Client: A phenylalanine on one of the target's helices stands out at this site. The target is a DUF4325 domain-containing protein from Pseudomonadota, possibly just one domain of it.

Target sequence: MVEIVIDIAKDFSRAPAGRFVSDGPNSGERFREQFLLPALHNNQRMAINLDGTRGLGSSFLEEAFGGLNRAGFSRDILLKSLKLISRDSSLVSEIQSYWQ

Starting minibinder: GLLSEKEFREKVKELVEEFVKRLEEKGYEIKELEVNINEAEGDDPARAVIYIKASNPEKEKPYLLILVNSEEEEYEEVAKEYLSLVD

Here is the predicted structure of the unmutated complex.
């Protein structure tokens, strides 16, 4: 199975913002629903490039990635399925801190 | 090498039609279909993001996210891999 490579800035938005779709089209909820959940439901591993946007706010990140835990995917599964790539290791740590 | 913008858009259209055809042949109803194409920039190839939400009352609902780019060799390998998910 080919690993899916997702570049948030190039594939989703250079300006991700907000938590829910009611906050805007580039929200954490939209990224979770259209990018992350489909791949997880198909048992596909993902490499996700977090760099290149104008910024990633905590509300976006928690809804997109913490929402995976709420959708029923355990921390162990998420750590195996999602490879987070960033020049900023604190960003990776923040995202992983949302998983239990 | 990179496919031209016209060639890439044609290949993406054909790929989407083939996905829809195979899903419908398996009894799925297409609920959402979104295709977004981002043009090449410098050395970065063009990229297409295809999202398909389908449903079938007797099967688990597939969400399909298909990510392809205009590097011709990579496109062919990746598209083949994605199509195998709906064989």
């Amino acid at each position: 199975m080919v690993e899916i490579v997702i570049d948030i800035a190039k594939d989703f938005s250079r300006a991700p913002a907000g938590r829910f779709v009611s906050d805007g089209p580039n929200s954490g909820e939209r990224f979770r629903e259209q990018f992350l959940l489909p791949a997880l439901h198909n048992n596909q591993r993902m490499a996700i490039n977090l760099d290149g946007t104008r910024g990633l706010g905590s509300s976006f990140l928690e809804e997109a990635f913490g929402g995976l835990n709420r959708a029923g995917f355990s921390r162990d599964i998420l750590l195996k399925s999602l490879k987070l790539i960033s020049r900023d290791s604190s960003l990776v740590s923040e995202i992983q801190s949302y998983w239990q | 090498g990179l496919l031209s913008e016209k060639e890439f858009r044609e290949k993406v259209k054909e790929l989407v039609e083939e996905f829809v055809k195979r899903l419908e042949e398996k009894g799925y109803e297409i609920k959402e279909l979104e295709v977004n194409i981002n043009e090449a920039e410098g050395d970065d190839p063009a990229r297409a993001v295809i999202y398909i939400k389908a449903s079938n009352p007797e099967k688990e609902k597939p969400y399909l996210l298909i990510l392809v780019n205009s590097e011709e060799e990579e496109y062919e390998e990746v598209a083949k891999e994605y199509l195998s998910l709906v064989d």

Consultant: That is target F35, initially covered by binder V49 and L65. The binder's strands also meet target K10, D11 and P38, while its second helix reaches the target's N-terminus. All structures and outcomes here are computed predictions, unconfirmed by experiment.

Client: Replacements are always in the binder, and the partners I name are the target's. K31 has no steady partner, while E81, on the second helix, touches M1 and hydrogen-bonds to V2's backbone. Could K31E with E81A give a tighter predicted hold?

Consultant: No, the modelled hold stays similar, so the starting design remains the current lead. A81 keeps only a contact with V2, suggesting that the hydrogen bond matters little here.

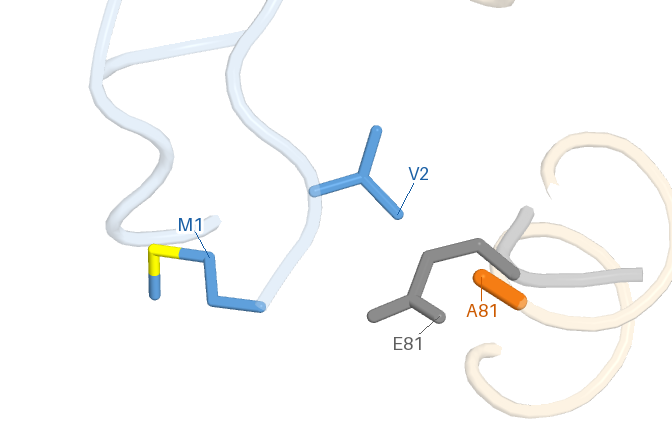
E81A beside target M1 and V2, with the old side chain gray, the new one orange and target residues blue. Dashes in these pictures mark polar contacts in a single prediction; the text goes by what most predictions agree on, which may be fewer bonds.

Client: V49, on the second strand, touches D11 and F35; P62, on the third, has no steady partner. If V49T and P62I were the only differences, would predicted binding remain the same?

Consultant: No, it is predicted to increase greatly, and this mutant becomes the current lead. T49 keeps only F35, while I62 meets P38 and forms a backbone hydrogen bond to N42. The binder shifts, bringing its L64 onto target F35, I66 onto I4 and Y63 against N42. Removing proline, which lacks a backbone NH, may regularize the strand, though neither replacement is tested alone.

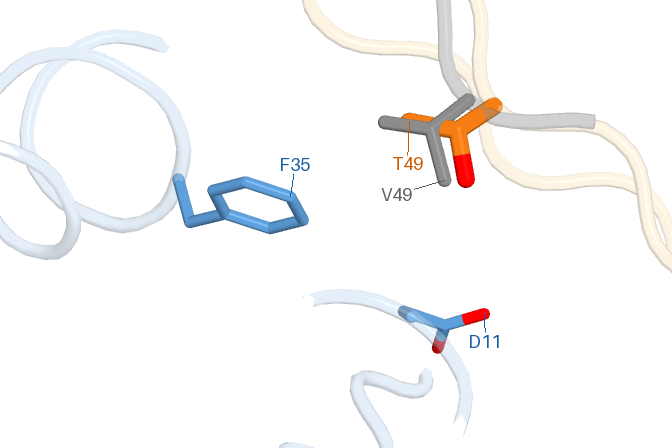
V49T beside target D11 and F35.

Client: I62 now touches P38 and N42, and Y63 rests against N42. Is the I62W, Y63N mutant expected to bind worse?

Consultant: Yes, far worse in the prediction. W62 has no steady contact, and N63 takes over its partners. The binder shifts, pulling its L64 off target F35 and I66 off I4 and I6, and that lost hydrophobic contact probably explains the drop.

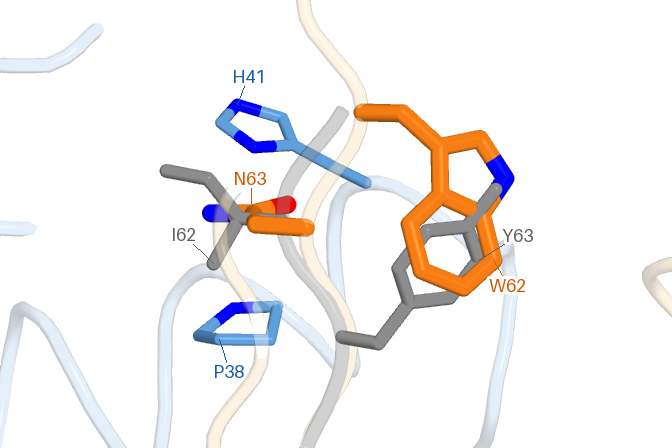
Y63N and I62W near target P38 and H41, with the old binder laid onto the new pose.

Client: Loop residue E41 grazes R14, and third-strand L64 lies against F35. Would predicted binding be better or worse after E41D and L64W?

Consultant: Much worse, apparently, with no reliable placement predicted for the binder. Tryptophan may be too bulky beside target F35.

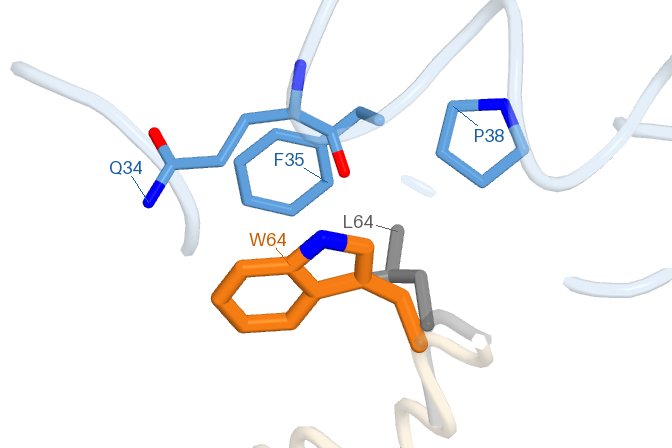
L64W beside target Q34, F35 and P38.

Client: Second-strand Y51 leans on Q34, and E81 touches V2. Could Y51T with E81N tighten the modelled hold?

Consultant: No, the predicted hold is far looser, and the arrangement is uncertain. Threonine may be too short to replace tyrosine's broad ring against target Q34.

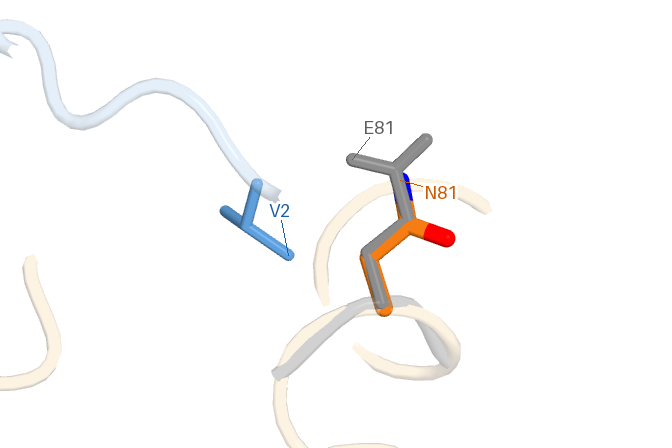
E81N near target V2, with the mutant laid onto the earlier design's pose.

Client: Second-strand R47 lies along K10 and forms a salt bridge with D11; L85, on the second helix, touches Q44. With only R47I and L85E, would predicted binding stay the same?

Consultant: No, it is expected to fall sharply, and no dependable pose emerges. Isoleucine cannot pair with target D11's negative charge, a plausible cost, though L85E may contribute.

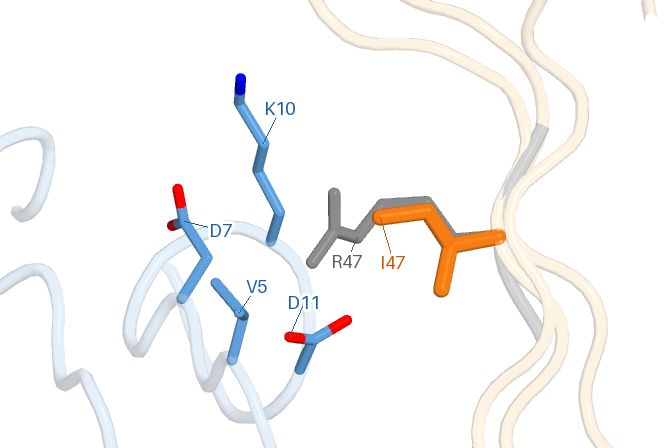
R47I near target V5, D7, K10 and D11, with the mutant laid onto the earlier design's pose.

Client: Loop residue D44 forms a salt bridge with K10, and L85 meets Q44. Is the D44S, L85I mutant predicted to bind worse?

Consultant: Yes, far worse in the model. S44 hydrogen-bonds to K10 and I85 still meets Q44, but binder I66 loses target D11. A neutral hydrogen bond may be a poor substitute for the charge pair.

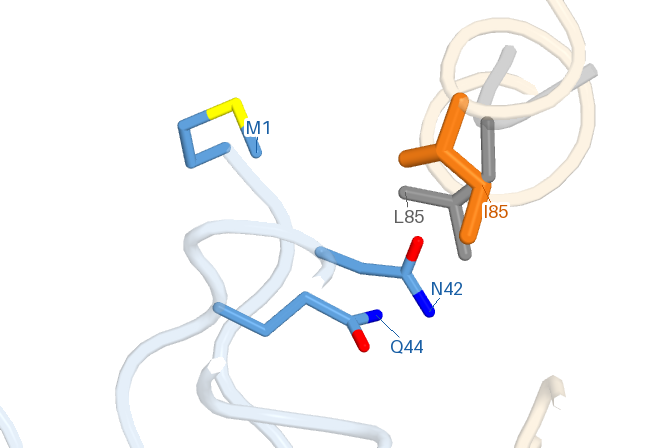
L85I beside target M1, N42 and Q44.

Client: R47 engages K10 and D11, and L64 covers F35. Would modelled binding be better or worse after R47L and L64V?

Consultant: Far worse, the prediction suggests, with no trustworthy pose. Leucine removes the charge facing target D11 and valine shortens the reach toward F35, so either could be responsible.

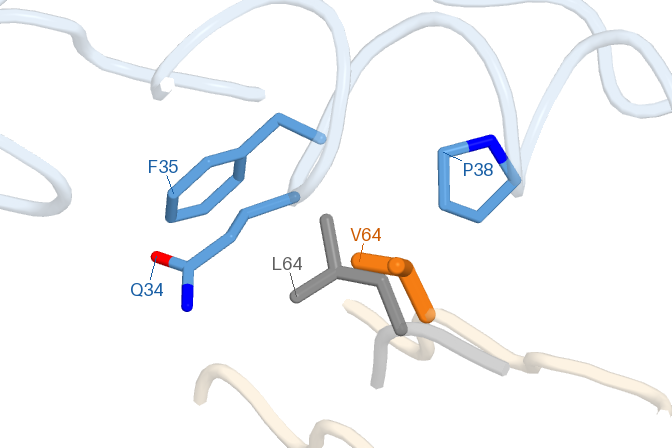
L64V beside target Q34, F35 and P38.

Client: E41 brushes R14, and third-strand K61 hydrogen-bonds to N42. Could E41N with K61M give a tighter computed hold?

Consultant: No, a much looser one is predicted, and the binder's position is unresolved. Methionine lacks lysine's hydrogen-bonding amine, which may matter at target N42.

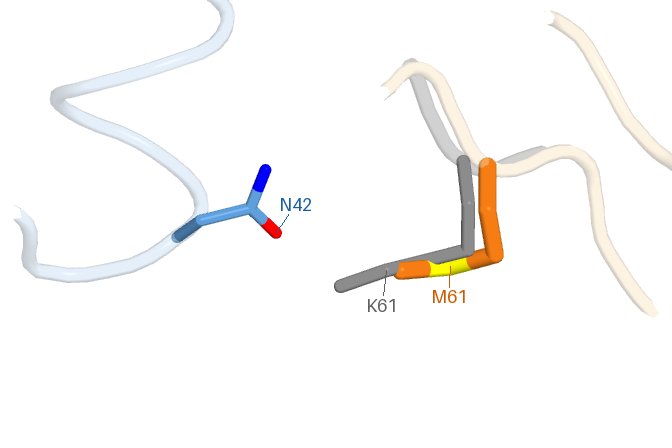
K61M beside target N42.

Client: Y51 rests on Q34, and Y63 on N42. If Y51T and Y63S were the only changes, would predicted binding hold steady?

Consultant: No, computed binding drops steeply, leaving no credible pose. Trading both rings for small polar groups probably removes useful surface against the target's helix.

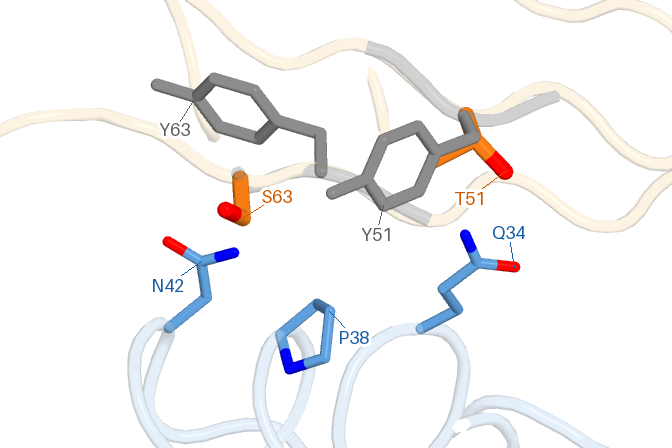
Y63S and Y51T near target Q34, P38 and N42, with the mutant laid onto the earlier design's pose.

Client: First-strand E32 has no steady partner, and T49 touches F35. Is the E32Q, T49V mutant expected to bind worse?

Consultant: No, it is predicted to bind better, and it becomes the current lead. Q32 makes no steady contact, while the restored V49 touches both D11 and F35. Valine has a methyl where threonine has a hydroxyl, which probably suits the ring better. That points to P62I as the likelier source of the earlier gain, although E32Q could be helping indirectly here.

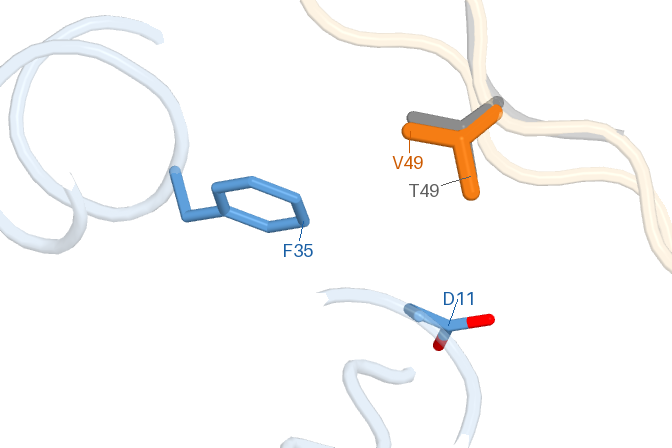
T49V beside target D11 and F35.

Client: D44 pairs with K10, while second-helix Y82 only skims V2, I4 and Q44. Is binding predicted to be better or worse after D44E and Y82K?

Consultant: Much worse, it appears, and the model settles on no clear pose. Glutamate keeps the charge, so its extra length or the loss of tyrosine's ring may be responsible.

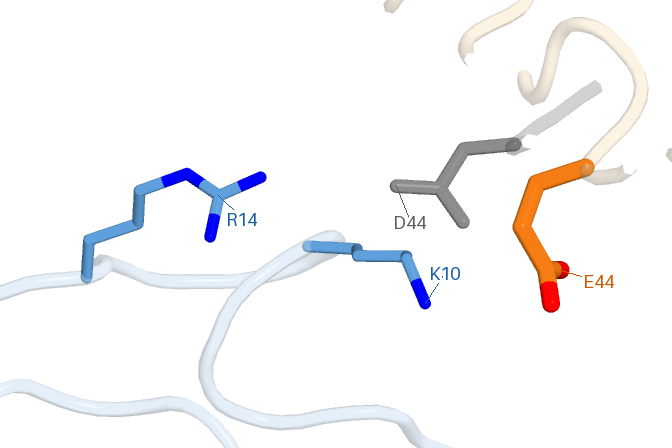
D44E beside target K10 and R14.

Client: R47 contacts K10 and D11, and L85 contacts Q44. Could R47K with L85F tighten the predicted hold?

Consultant: No, the modelled hold is far looser. K47 keeps the D11 salt bridge and bonds to V5's backbone but leaves K10, while F85 touches N42 and Q44. Binder L64 loses target I4, and I66 loses I6 and D11, so preserving charge seems insufficient when nearby packing suffers.

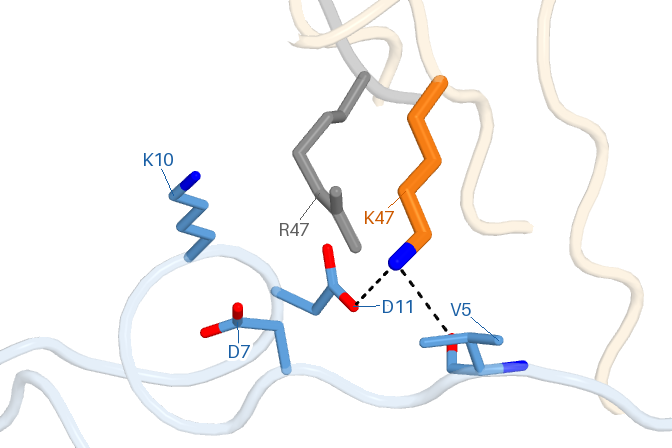
R47K beside target V5, D7, K10 and D11.

Client: E41 just reaches R14, and E81 touches V2. With E41Y and E81W alone, would computed binding remain the same?

Consultant: No, a large decrease is predicted. Y41 has no steady partner, and W81 touches V2 and Q44. Binder R47 loses target K10, L64 loses I4 and I66 loses D11, perhaps because added bulk at the edge disturbs the centre.

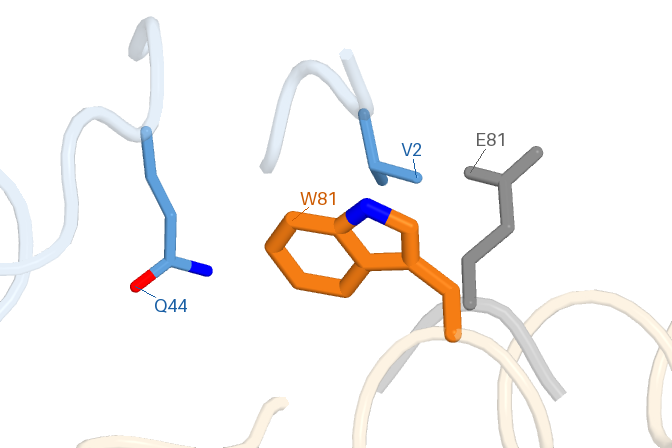
E81W beside target V2 and Q44.

Client: E81 meets V2, and Y82 lightly brushes V2, I4 and Q44. Is the E81W, Y82M mutant predicted to bind worse?

Consultant: Yes, far worse by the model. W81 again adds Q44, while M82 makes no steady contact. These small contact changes do not explain so large a drop.

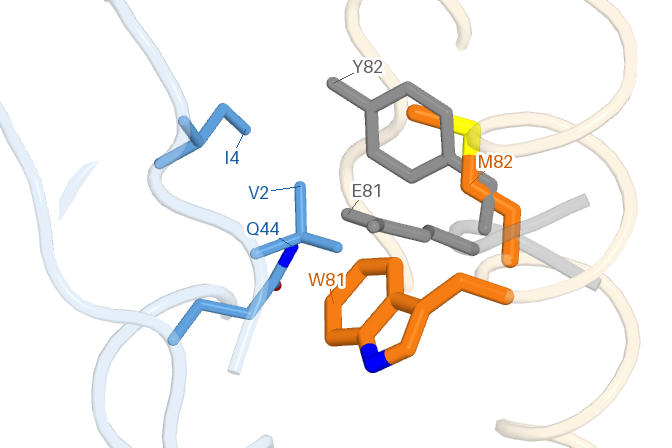
E81W and Y82M beside target V2, I4 and Q44.

Client: First-strand N38 hydrogen-bonds to K10's backbone, and L64 sits against I4 and F35 in the current lead. Would predicted binding be better or worse after N38H and L64F?

Consultant: Far worse, apparently, with no convincing modelled pose. Histidine may miss the backbone bond, or a rigid ring may fit poorly where leucine sits.

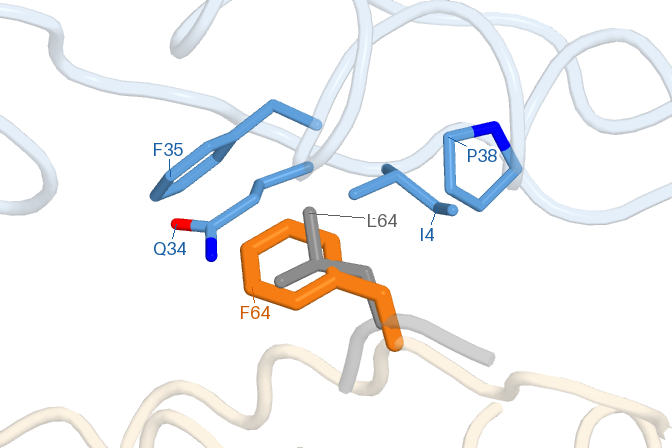
L64F beside target I4, Q34, F35 and P38.

Client: With L64 against I4 and F35, and E81 against V2, could L64F plus E81R give a tighter modelled hold?

Consultant: No, a far looser hold is predicted, and the placement is again doubtful. Suspicion falls on the shared L64F, though it never appears alone.

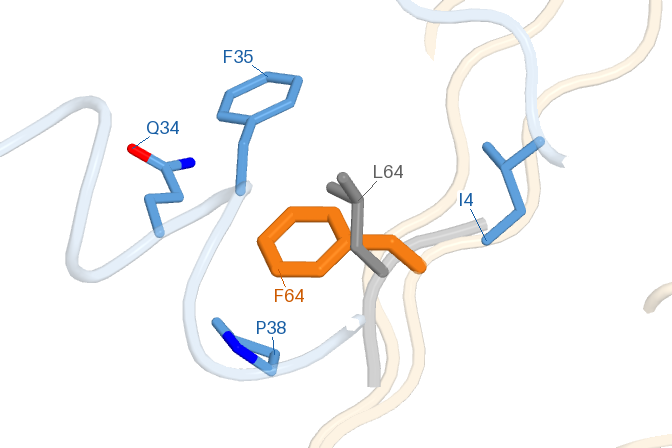
L64F near target I4, Q34, F35 and P38.

Client: Y51 touches Q34, and L64 touches I4 and F35. If only Y51L and L64R differed, would predicted binding be unchanged?

Consultant: No, it is expected to decrease greatly, and no pose is reliable. Burying arginine's charge against those nonpolar target residues is probably costly, and losing the tyrosine may add to that.

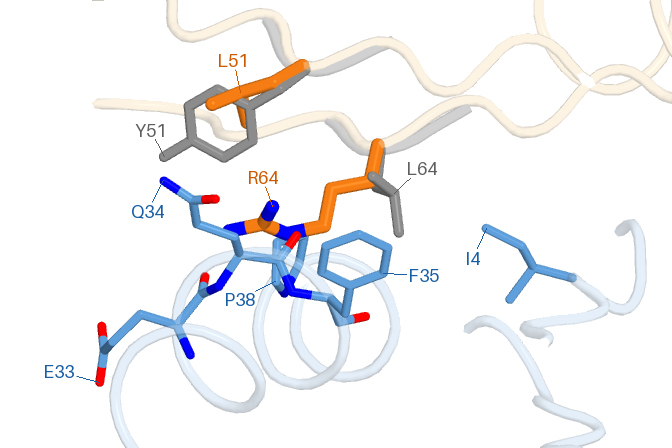
L64R and Y51L near target I4, Q34 and F35, with the mutant laid onto the earlier design's pose.

Client: Third-strand I66 nestles among I4, I6, D11 and F35, while E81 touches V2. Is the I66W, E81I mutant expected to bind worse?

Consultant: Yes, far worse in the prediction. I81 keeps V2, but W66 lies along E3, I4 and V5, bonding to V5's backbone and leaving I6, D11 and F35. Tryptophan seems too large for isoleucine's niche, and new salt bridges, from binder E34 to target R30 and binder E41 to target K10, apparently cannot compensate.

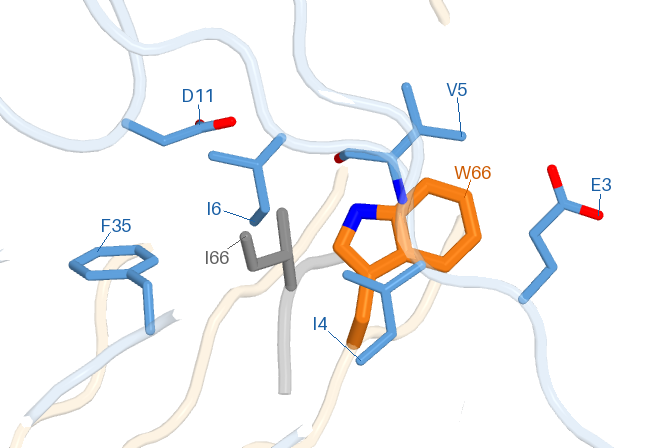
I66W beside target E3, I4, V5, I6, D11 and F35.

Client: Which design comes out best overall?

Consultant: The one carrying P62I and E32Q, with V49 restored. It is predicted to bind far better than the start, with a confidently modelled interface.

Final sequence: GLLSEKEFREKVKELVEEFVKRLEEKGYEIKQLEVNINEAEGDDPARAVIYIKASNPEKEKIYLLILVNSEEEEYEEVAKEYLSLVD

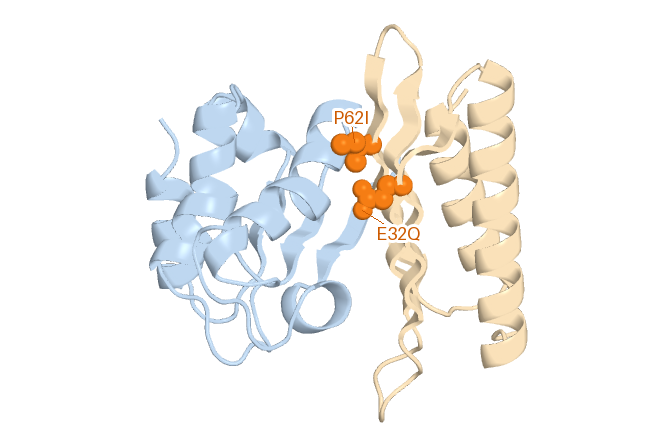
The whole final complex, with the target pale blue, the binder pale orange and side chains that differ from the start as orange spheres.

Client: So what does this target want from a binder?

Consultant: The predictions favor medium-sized aliphatic side chains around target F35, I4 and I6, supplied by binder V49, L64 and I66, with I62 against target P38. Beside that patch, they favor complementary charges, binder D44 for target K10 and binder R47 for target D11, plus binder N38 bonding to K10's backbone. At the rim, binder Y51 and Y63 cover target Q34 and N42, while binder E81 and L85 meet target V2 and Q44.

Because replacements come in pairs, individual preferences remain inferences. Still, the predictions argue against proline at binder position 62, large rings at 62, 64, 66 or 81, a shorter or charged residue at 64, shrinking the rim tyrosines, and altering either salt bridge, even conservatively.